The binder covers a patch of a DUF6036 domain-containing protein from Bacteria candidate phyla. The patch is mostly loops and strands, with exposed hydrophobic side chains bordered by largely acidic ones.

Target sequence: MTEEFQQLLKKIAVILERLKIPYAVTGGFAVSIWGKPRSTIDVDVLVQLFENKTGKLHSELVKISELNYLDKQTMIDEVAKGGEFNFIHGDSGIKFDFFVAGKNNIHELELKRRVPVEIDGQKVYFLSAEDLILSKIRWYKDSHSDKQMEDIESVIARQKELDFDYLRKQSRVQGTYEFLEPLLK

Starting binder, a 70-residue minibinder: NEIIKRLILRILRKIIKALIKAVDEEAKKEVEKEEEEGDDKIKDIKKRARRLKKRLWYINAIFVRRIRAQ

This is the structural model for those sequences.
Amino acid sequence: MTEEFQQLLKKIAVILERLKIPYAVTGGFAVSIWGKPRSTIDVDVLVQLFENKTGKLHSELVKISELNYLDKQTMIDEVAKGGEFNFIHGDSGIKFDFFVAGKNNIHELELKRRVPVEIDGQKVYFLSAEDLILSKIRWYKDSHSDKQMEDIESVIARQKELDFDYLRKQSRVQGTYEFLEPLLK
Amino acid sequence: NEIIKRLILRILRKIIKALIKAVDEEAKKEVEKEEEEGDDKIKDIKKRARRLKKRLWYINAIFVRRIRAQ
Repeated sequence: MTEEFQQLLKKIAVILERLKIPYAVTGGFAVSIWGKPRSTIDVDVLVQLFENKTGKLHSELVKISELNYLDKQTMIDEVAKGGEFNFIHGDSGIKFDFFVAGKNNIHELELKRRVPVEIDGQKVYFLSAEDLILSKIRWYKDSHSDKQMEDIESVIARQKELDFDYLRKQSRVQGTYEFLEPLLK
Repeated sequence: NEIIKRLILRILRKIIKALIKAVDEEAKKEVEKEEEEGDDKIKDIKKRARRLKKRLWYINAIFVRRIRAQ
């Protein structure tokens, strides 16, 4: 992870905390934390973002750089429907994909269970290792991507204290048990 | 080498700025031309411009990342 990547991640985490927007890092960078390290400059972030804070978040994010992509109307539309929007730091090409937490039990549980991880002196919140596995297996169900399965396997191999009862229960609730069960002890 | 990387990145910075400006100028001309046609047509013009700008930014990010990784 480059110094520039760390500094950008810290800036965005500070902004989210200051605006009191609950969030958790997920996706490939979370795999680097819980599983095997991977080279990635795309950062996926689950955010509990509502209309009343969308304008403030836009204003703060565009101040990070003179050269950036962040479309305000897209943010408004995606917050309204529980979708996703993107921030691109132009000079580095680092892309943040913000997934708007929907009114569903899965996202609420993920944010409730988020884990603080210290990144160069700054606490940054991540999905728990278990919730990352569940997120990846949901993606695998839709895509059948070998990459998602490799990520899941690396987390299972690295993490010694996984809550397998939670994984079994939640994979049944989420409809992914058949894909995850072969990987569980 | 680093000198060549910096030159290429400076060129890409100029290109993406020029492309975004061109998209915005063309959309502005279309909106002005269609201003009395109604909100739906103006919304379509703006939506198309937003999609094109997003695609240009994605392409720019790919090139920037590839160059910096060398």

The binder's first helix meets target E66, L67 and D91. Its second runs from target D71, past Y69, I88 and G93, to D42 and E4. All structures and binding effects here are predictions, not measurements. Every swap is in the binder, and each trial builds on the best design so far, called the reference.

## Trial 1: K54L, R65H

K54 rests on target Y69 and hydrogen-bonds to N86. R65 contacts target I41 and G93 and forms a salt bridge with D42. With both swaps installed, the binder is predicted to be far inferior. No reliable bound structure emerges. Giving up two polar anchors together may be too costly.

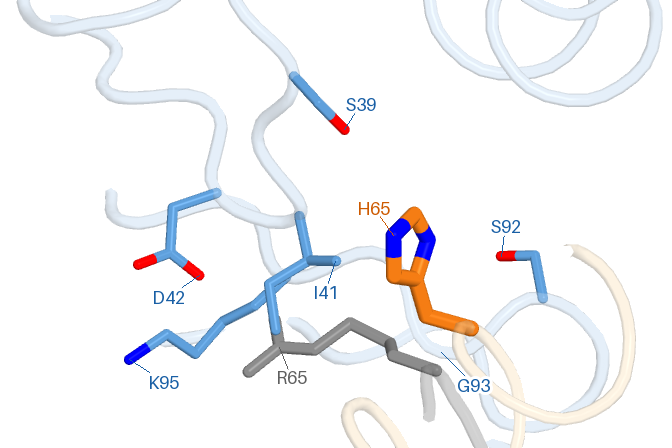
R65H near target I41, D42 and G93, with the old side chain gray, the new one orange and target residues blue. Here and below, any dashes link polar atoms that lie close in one sampled model; a bond that most other predictions lack is treated as absent in the text.

## Trial 2: I16Y, K17R, V64P

I16 and K17 lie against target L67, and V64 against target S92 and G93. The variant shows a large predicted loss in affinity and cannot be placed with confidence. Proline, which disrupts helical hydrogen bonding, is a suspect, as is the bulk of tyrosine.

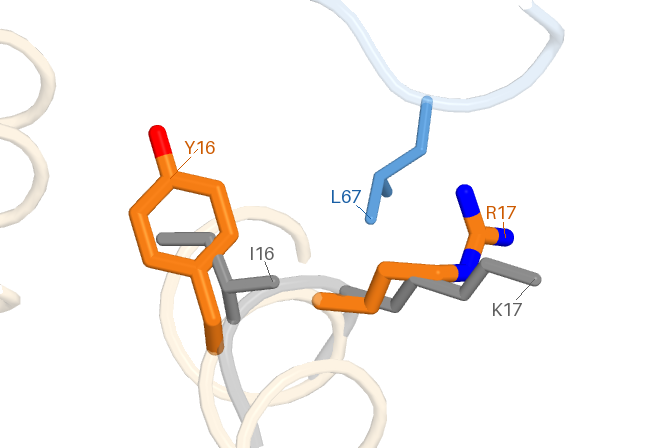
K17R and I16Y by target L67, overlaid on the reference pose.

## Trial 3: I16L, K54L, W57F

I16 touches target L67, K54 meets target Y69 and N86, and W57 covers target L67, N68 and Y69. Against the reference, this variant wins on predicted affinity and replaces it.

L16 stays on target L67, while L54 keeps Y69 but loses the N86 hydrogen bond. F57 holds the tryptophan's partners and adds target I88 and G90. Binder K17 gains a salt bridge to target E66, binder K53 reaches target Y69, and binder N60 bonds to the target G90 backbone, though binder Y58 and R65 shed some contacts. The smaller ring may seat better, but the three swaps share the credit.

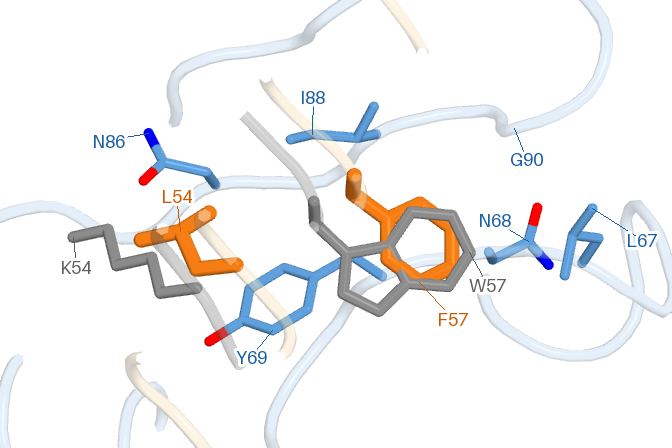
W57F and K54L among target L67, N68, Y69, N86, I88 and G90.

## Trial 4: K17Q, R65L

K17 pairs with target E66, and R65 with target D42 and the G93 backbone. Predicted binding moves downward. Q17 still touches target L67 and L65 target I41, but both salt bridges and the backbone bond are gone. Neutral side chains probably serve this acidic border less well.

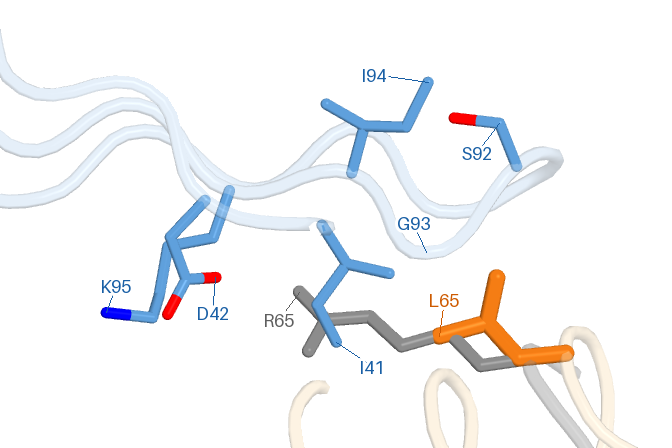
R65L near target I41, D42 and G93.

## Trial 5: L16V, R65E

L16 sits on target L67, and R65 links target I41, D42 and G93. Relative to the reference, computed binding deteriorates. V16 keeps its contact, but E65 has no lasting partner, plausibly because target D42 repels a second carboxylate.

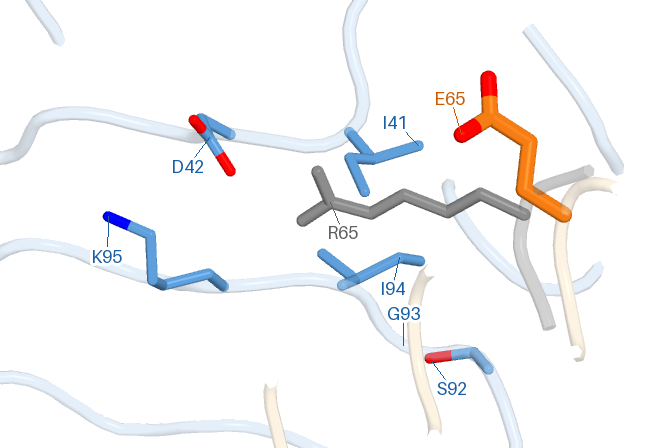
R65E near target I41, D42 and G93.

## Trial 6: E36P, R65H

E36 makes no persistent target contact, while R65 pairs with target D42. The modelled interaction is roughly preserved, and the reference stays. P36 remains off the interface, H65 keeps only target I41, and binder K17 loses its bridge to target E66. The contacts do not explain the tie, which suggests that the D42 bridge is not always essential.

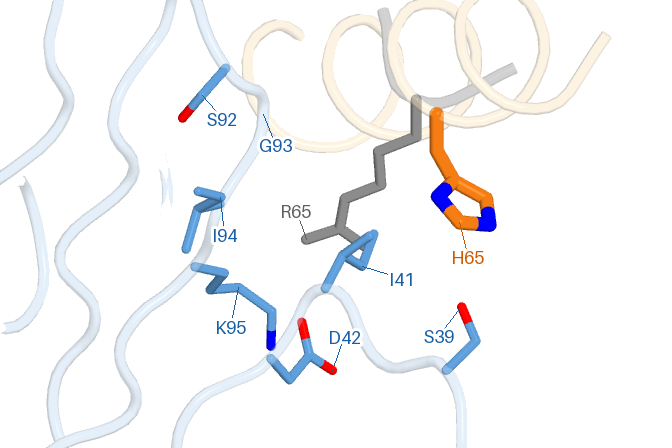
R65H near target S39, I41, D42 and G93.

## Trial 7: L16N, F57L

Both old residues touch target L67, and F57 also spans N68, Y69, I88 and G90. With these swaps, the expected result is a much poorer binder. N16 only grazes target L67, L57 loses target I88 and G90, and binder R50 lets go of target D71. A polar amide and a smaller side chain likely cover the hydrophobic centre poorly.

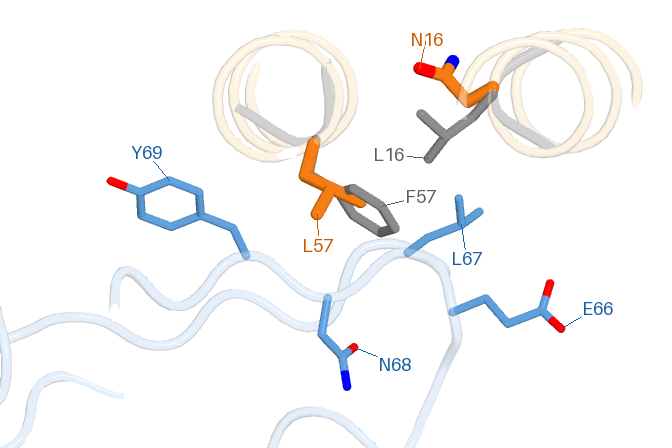
F57L and L16N by target E66, L67, N68 and Y69, with the reference overlaid on the new pose.

## Trial 8: L16R, R50P

L16 contacts target L67. R50 forms a salt bridge with target D71, touches Q73 and hydrogen-bonds to T74. The prediction is a large loss in affinity, with no dependable pose. Either swap could be responsible: one puts charge against a leucine, and the other trades a polar anchor for a helix breaker.

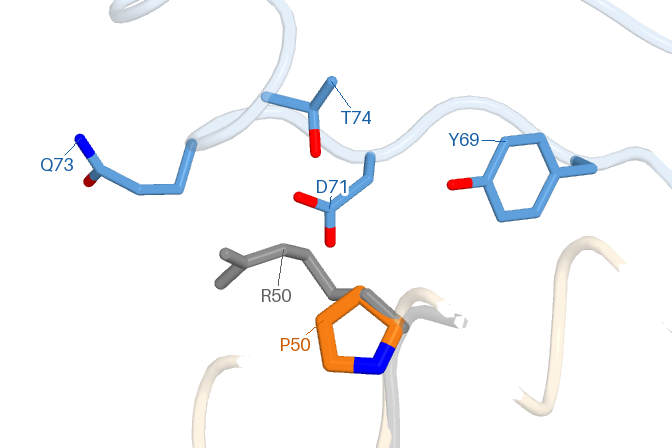
R50P near target Y69, D71, Q73 and T74.

## Trial 9: L16R, L54K

L16 and L54 rest on target L67 and Y69, respectively. This variant loses heavily on predicted affinity, and its placement is uncertain. The starting design docks with K54, so suspicion falls mainly on R16 and its charge beside a hydrophobic partner.

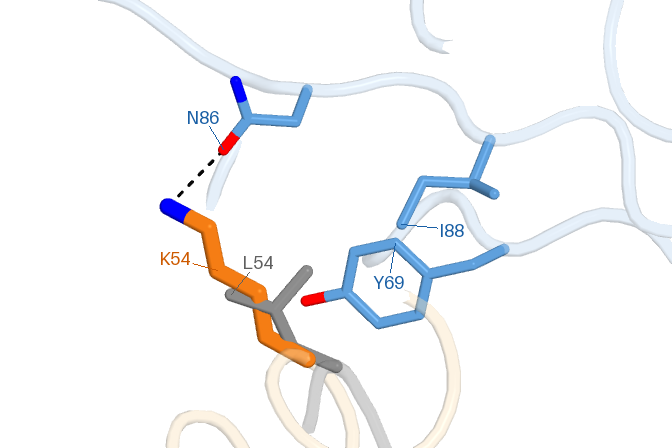
L54K near target Y69, N86 and I88.

## Trial 10: I20V, R68K

I20 has no stable target contact. R68 pairs with target E4 and bonds to the D91 backbone. Computed binding moves upward, and this variant becomes the reference. K68 keeps both interactions and V20 stays off the target, so the contacts leave the gain unexplained. Lysine appears to supply the charge this site needs.

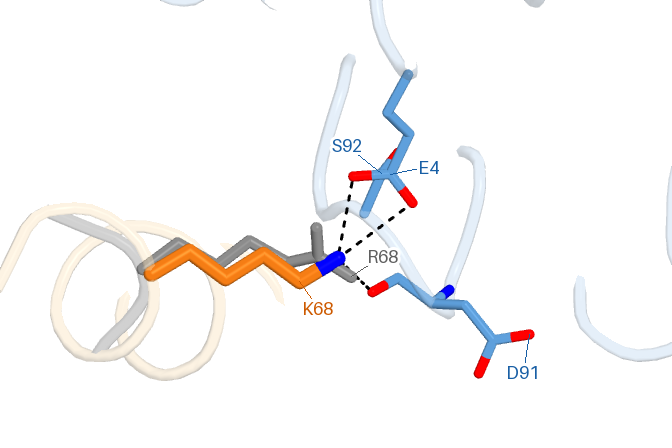
R68K near target E4, D91 and S92.

## Trial 11: K17V, K53L

K17 bridges to target E66 and leans on L67, while K53 lies against target Y69. Predicted binding deteriorates sharply, and no convincing complex forms. Removing two positive charges facing an acidic surface may be the cause, and valine is also a poor helix former.

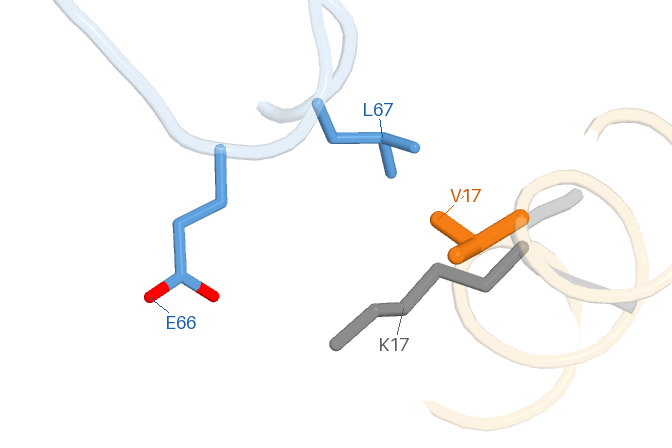
K17V by target E66 and L67, overlaid on the reference pose.

## Trial 12: R13H, F57K

R13 pairs with target D91, and F57 fills the hydrophobic centre. The modelled interaction is greatly weakened. H13 touches target L67 but loses the salt bridge. K57 meets target N68 and the E66 backbone, abandoning L67, Y69, I88 and G90, and binder R50 loses target D71. Lysine seems a poor substitute for the ring, though the lost bridges may also count.

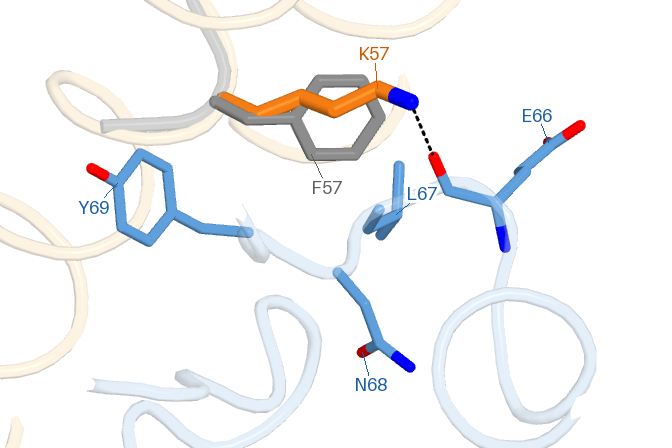
F57K by target E66, L67, N68 and Y69, with the reference overlaid on the new pose.

## Trial 13: I3L, I11A, R65H

I3 and I11 hold no lasting target contacts, whereas R65 engages target I41, D42 and G93. With the three swaps installed, the binder is predicted to be inferior. H65 retains only target I41, and binder K68 loses its bond to the target D91 backbone. Since R65H is tolerated in trial 6, the other swaps may contribute, perhaps through alanine loosening the binder's own packing.

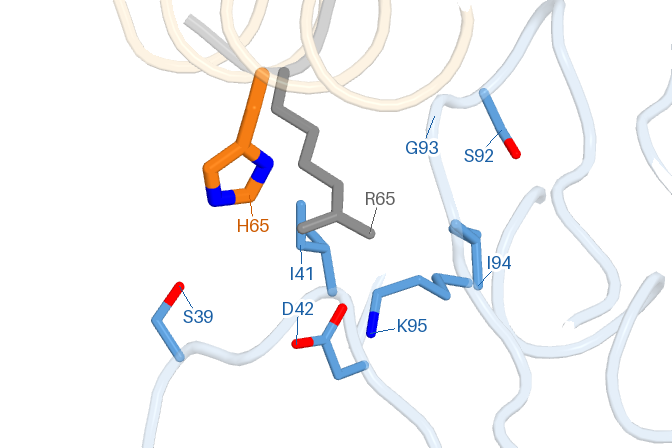
R65H near target I41, D42, S92 and G93.

## Trial 14: Y58W, V64T

Y58 only brushes target I88, and V64 sits on target S92. The variant shows a large computed loss in affinity. W58 merely skims target I88 and K95, T64 stays on target S92, and binder K68 loses its backbone bond to target D91. These small changes do not account for so large a drop.

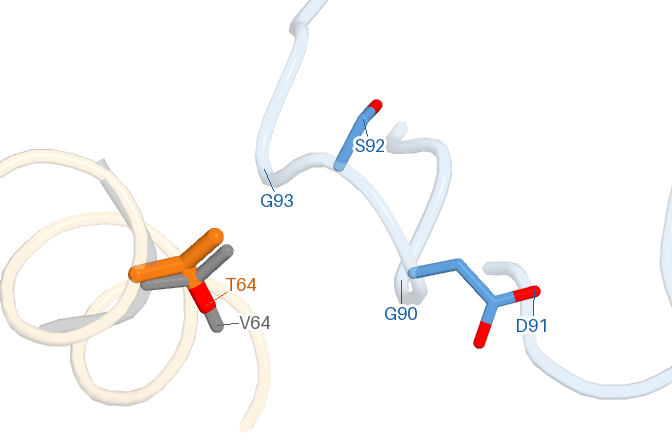
V64T near target G90, D91, S92 and G93.

## Trial 15: L16N, R65F

L16 covers target L67, and R65 engages target I41, D42 and G93. Against the reference, the variant loses badly on predicted affinity and finds no trustworthy pose. As in trials 7 to 9, a polar residue at binder position 16 accompanies a steep fall, though phenylalanine's inability to pair with target D42 may add to it.

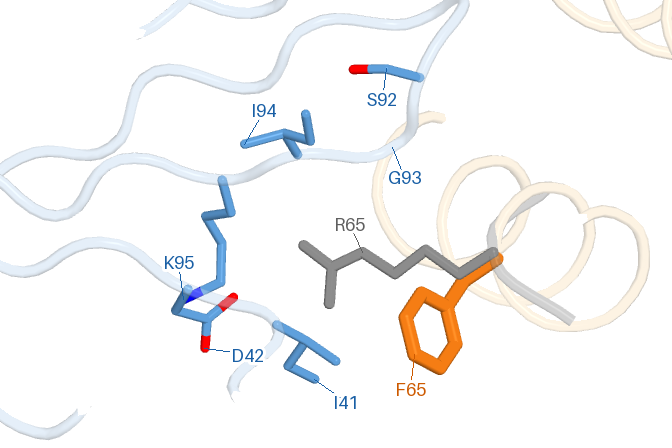
R65F by target I41, D42 and G93, overlaid on the reference pose.

## Trial 16: R13K, F57L, A61L

R13 pairs with target D91, F57 spans the centre, and A61 lies against target G93. Predicted binding moves steeply downward, leaving the pose unresolved. The ring is lost again, and leucine may be too large where alanine lets the helix approach a glycine closely.

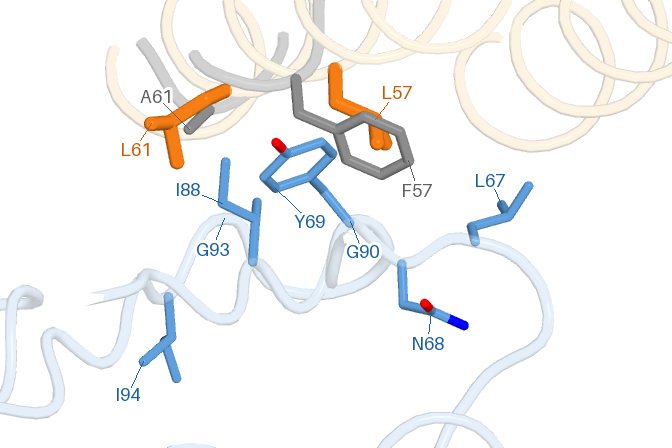
F57L and A61L near target L67, Y69, I88 and G93.

## Trial 17: R13K, R65Y

R13 bridges to target D91, and R65 to target D42. Relative to the reference, expected binding deteriorates greatly. K13 pairs with both target E66 and D91, but Y65 keeps only target I41, and binder K68 loses its backbone bond to target D91. With the charge at position 13 still engaged, the bulky neutral ring is the likelier cause.

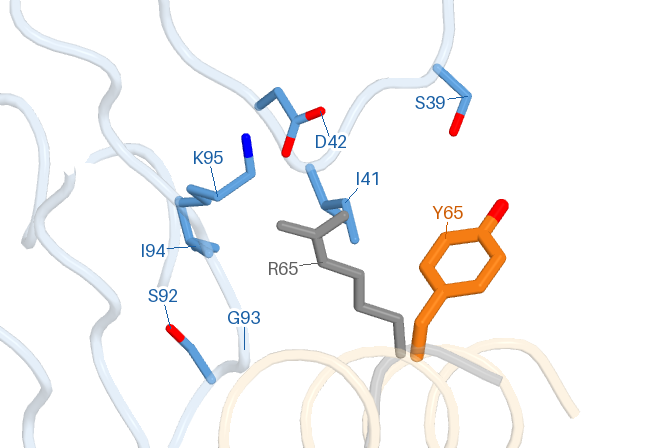
R65Y near target I41, D42 and G93.

## Trial 18: I42V, Y58E

Binder I42 has no regular target contact, and Y58 is only loosely in touch with target I88. The modelled interaction is strengthened, making this the new reference. E58 forms a salt bridge with target K95, binder R13 adds contact with target L67, and V42 stays off the interface. Exchanging an underused ring for a complementary charge is the likely benefit, although it is not tested alone.

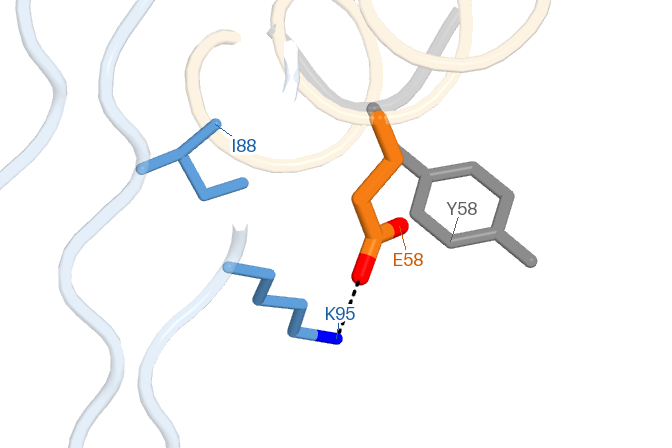
Y58E near target I88 and K95.

## The overall best

The trial 18 design carries I16L, I20V, I42V, K54L, W57F, Y58E and R68K, and is predicted to bind far better than the start.

Final sequence: NEIIKRLILRILRKILKALVKAVDEEAKKEVEKEEEEGDDKVKDIKKRARRLKLRLFEINAIFVRRIKAQ

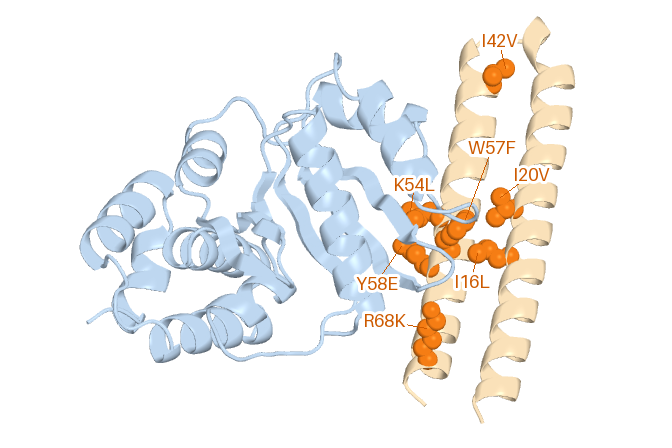
The final complex, with the target pale blue, the binder pale orange and side chains that differ from the start as orange spheres.

## What the target wants

Because the swaps come in groups, preferences at single positions are inferences. The predictions favor a hydrophobic centre, with binder F57 across target L67, Y69 and I88, flanked by binder L16 on target L67 and binder L54 on target Y69. Small nonpolar binder residues, A61 and V64, suit the close approach to target G93 and S92.

Around that centre, they favor matched charges. Binder R13, K17, R50, R65 and K68 face target D91, E66, D71, D42 and E4, respectively, while binder E58 meets target K95. Binder K53 and N60 add contacts with target Y69 and the G90 backbone.

The predictions argue against polar residues at binder position 16, leucine or lysine at 57, and proline in the contacting stretch of the second helix. At binder position 65, arginine is the safest choice: histidine ties once, while variants carrying leucine, glutamate, phenylalanine or tyrosine all have weaker predicted binding.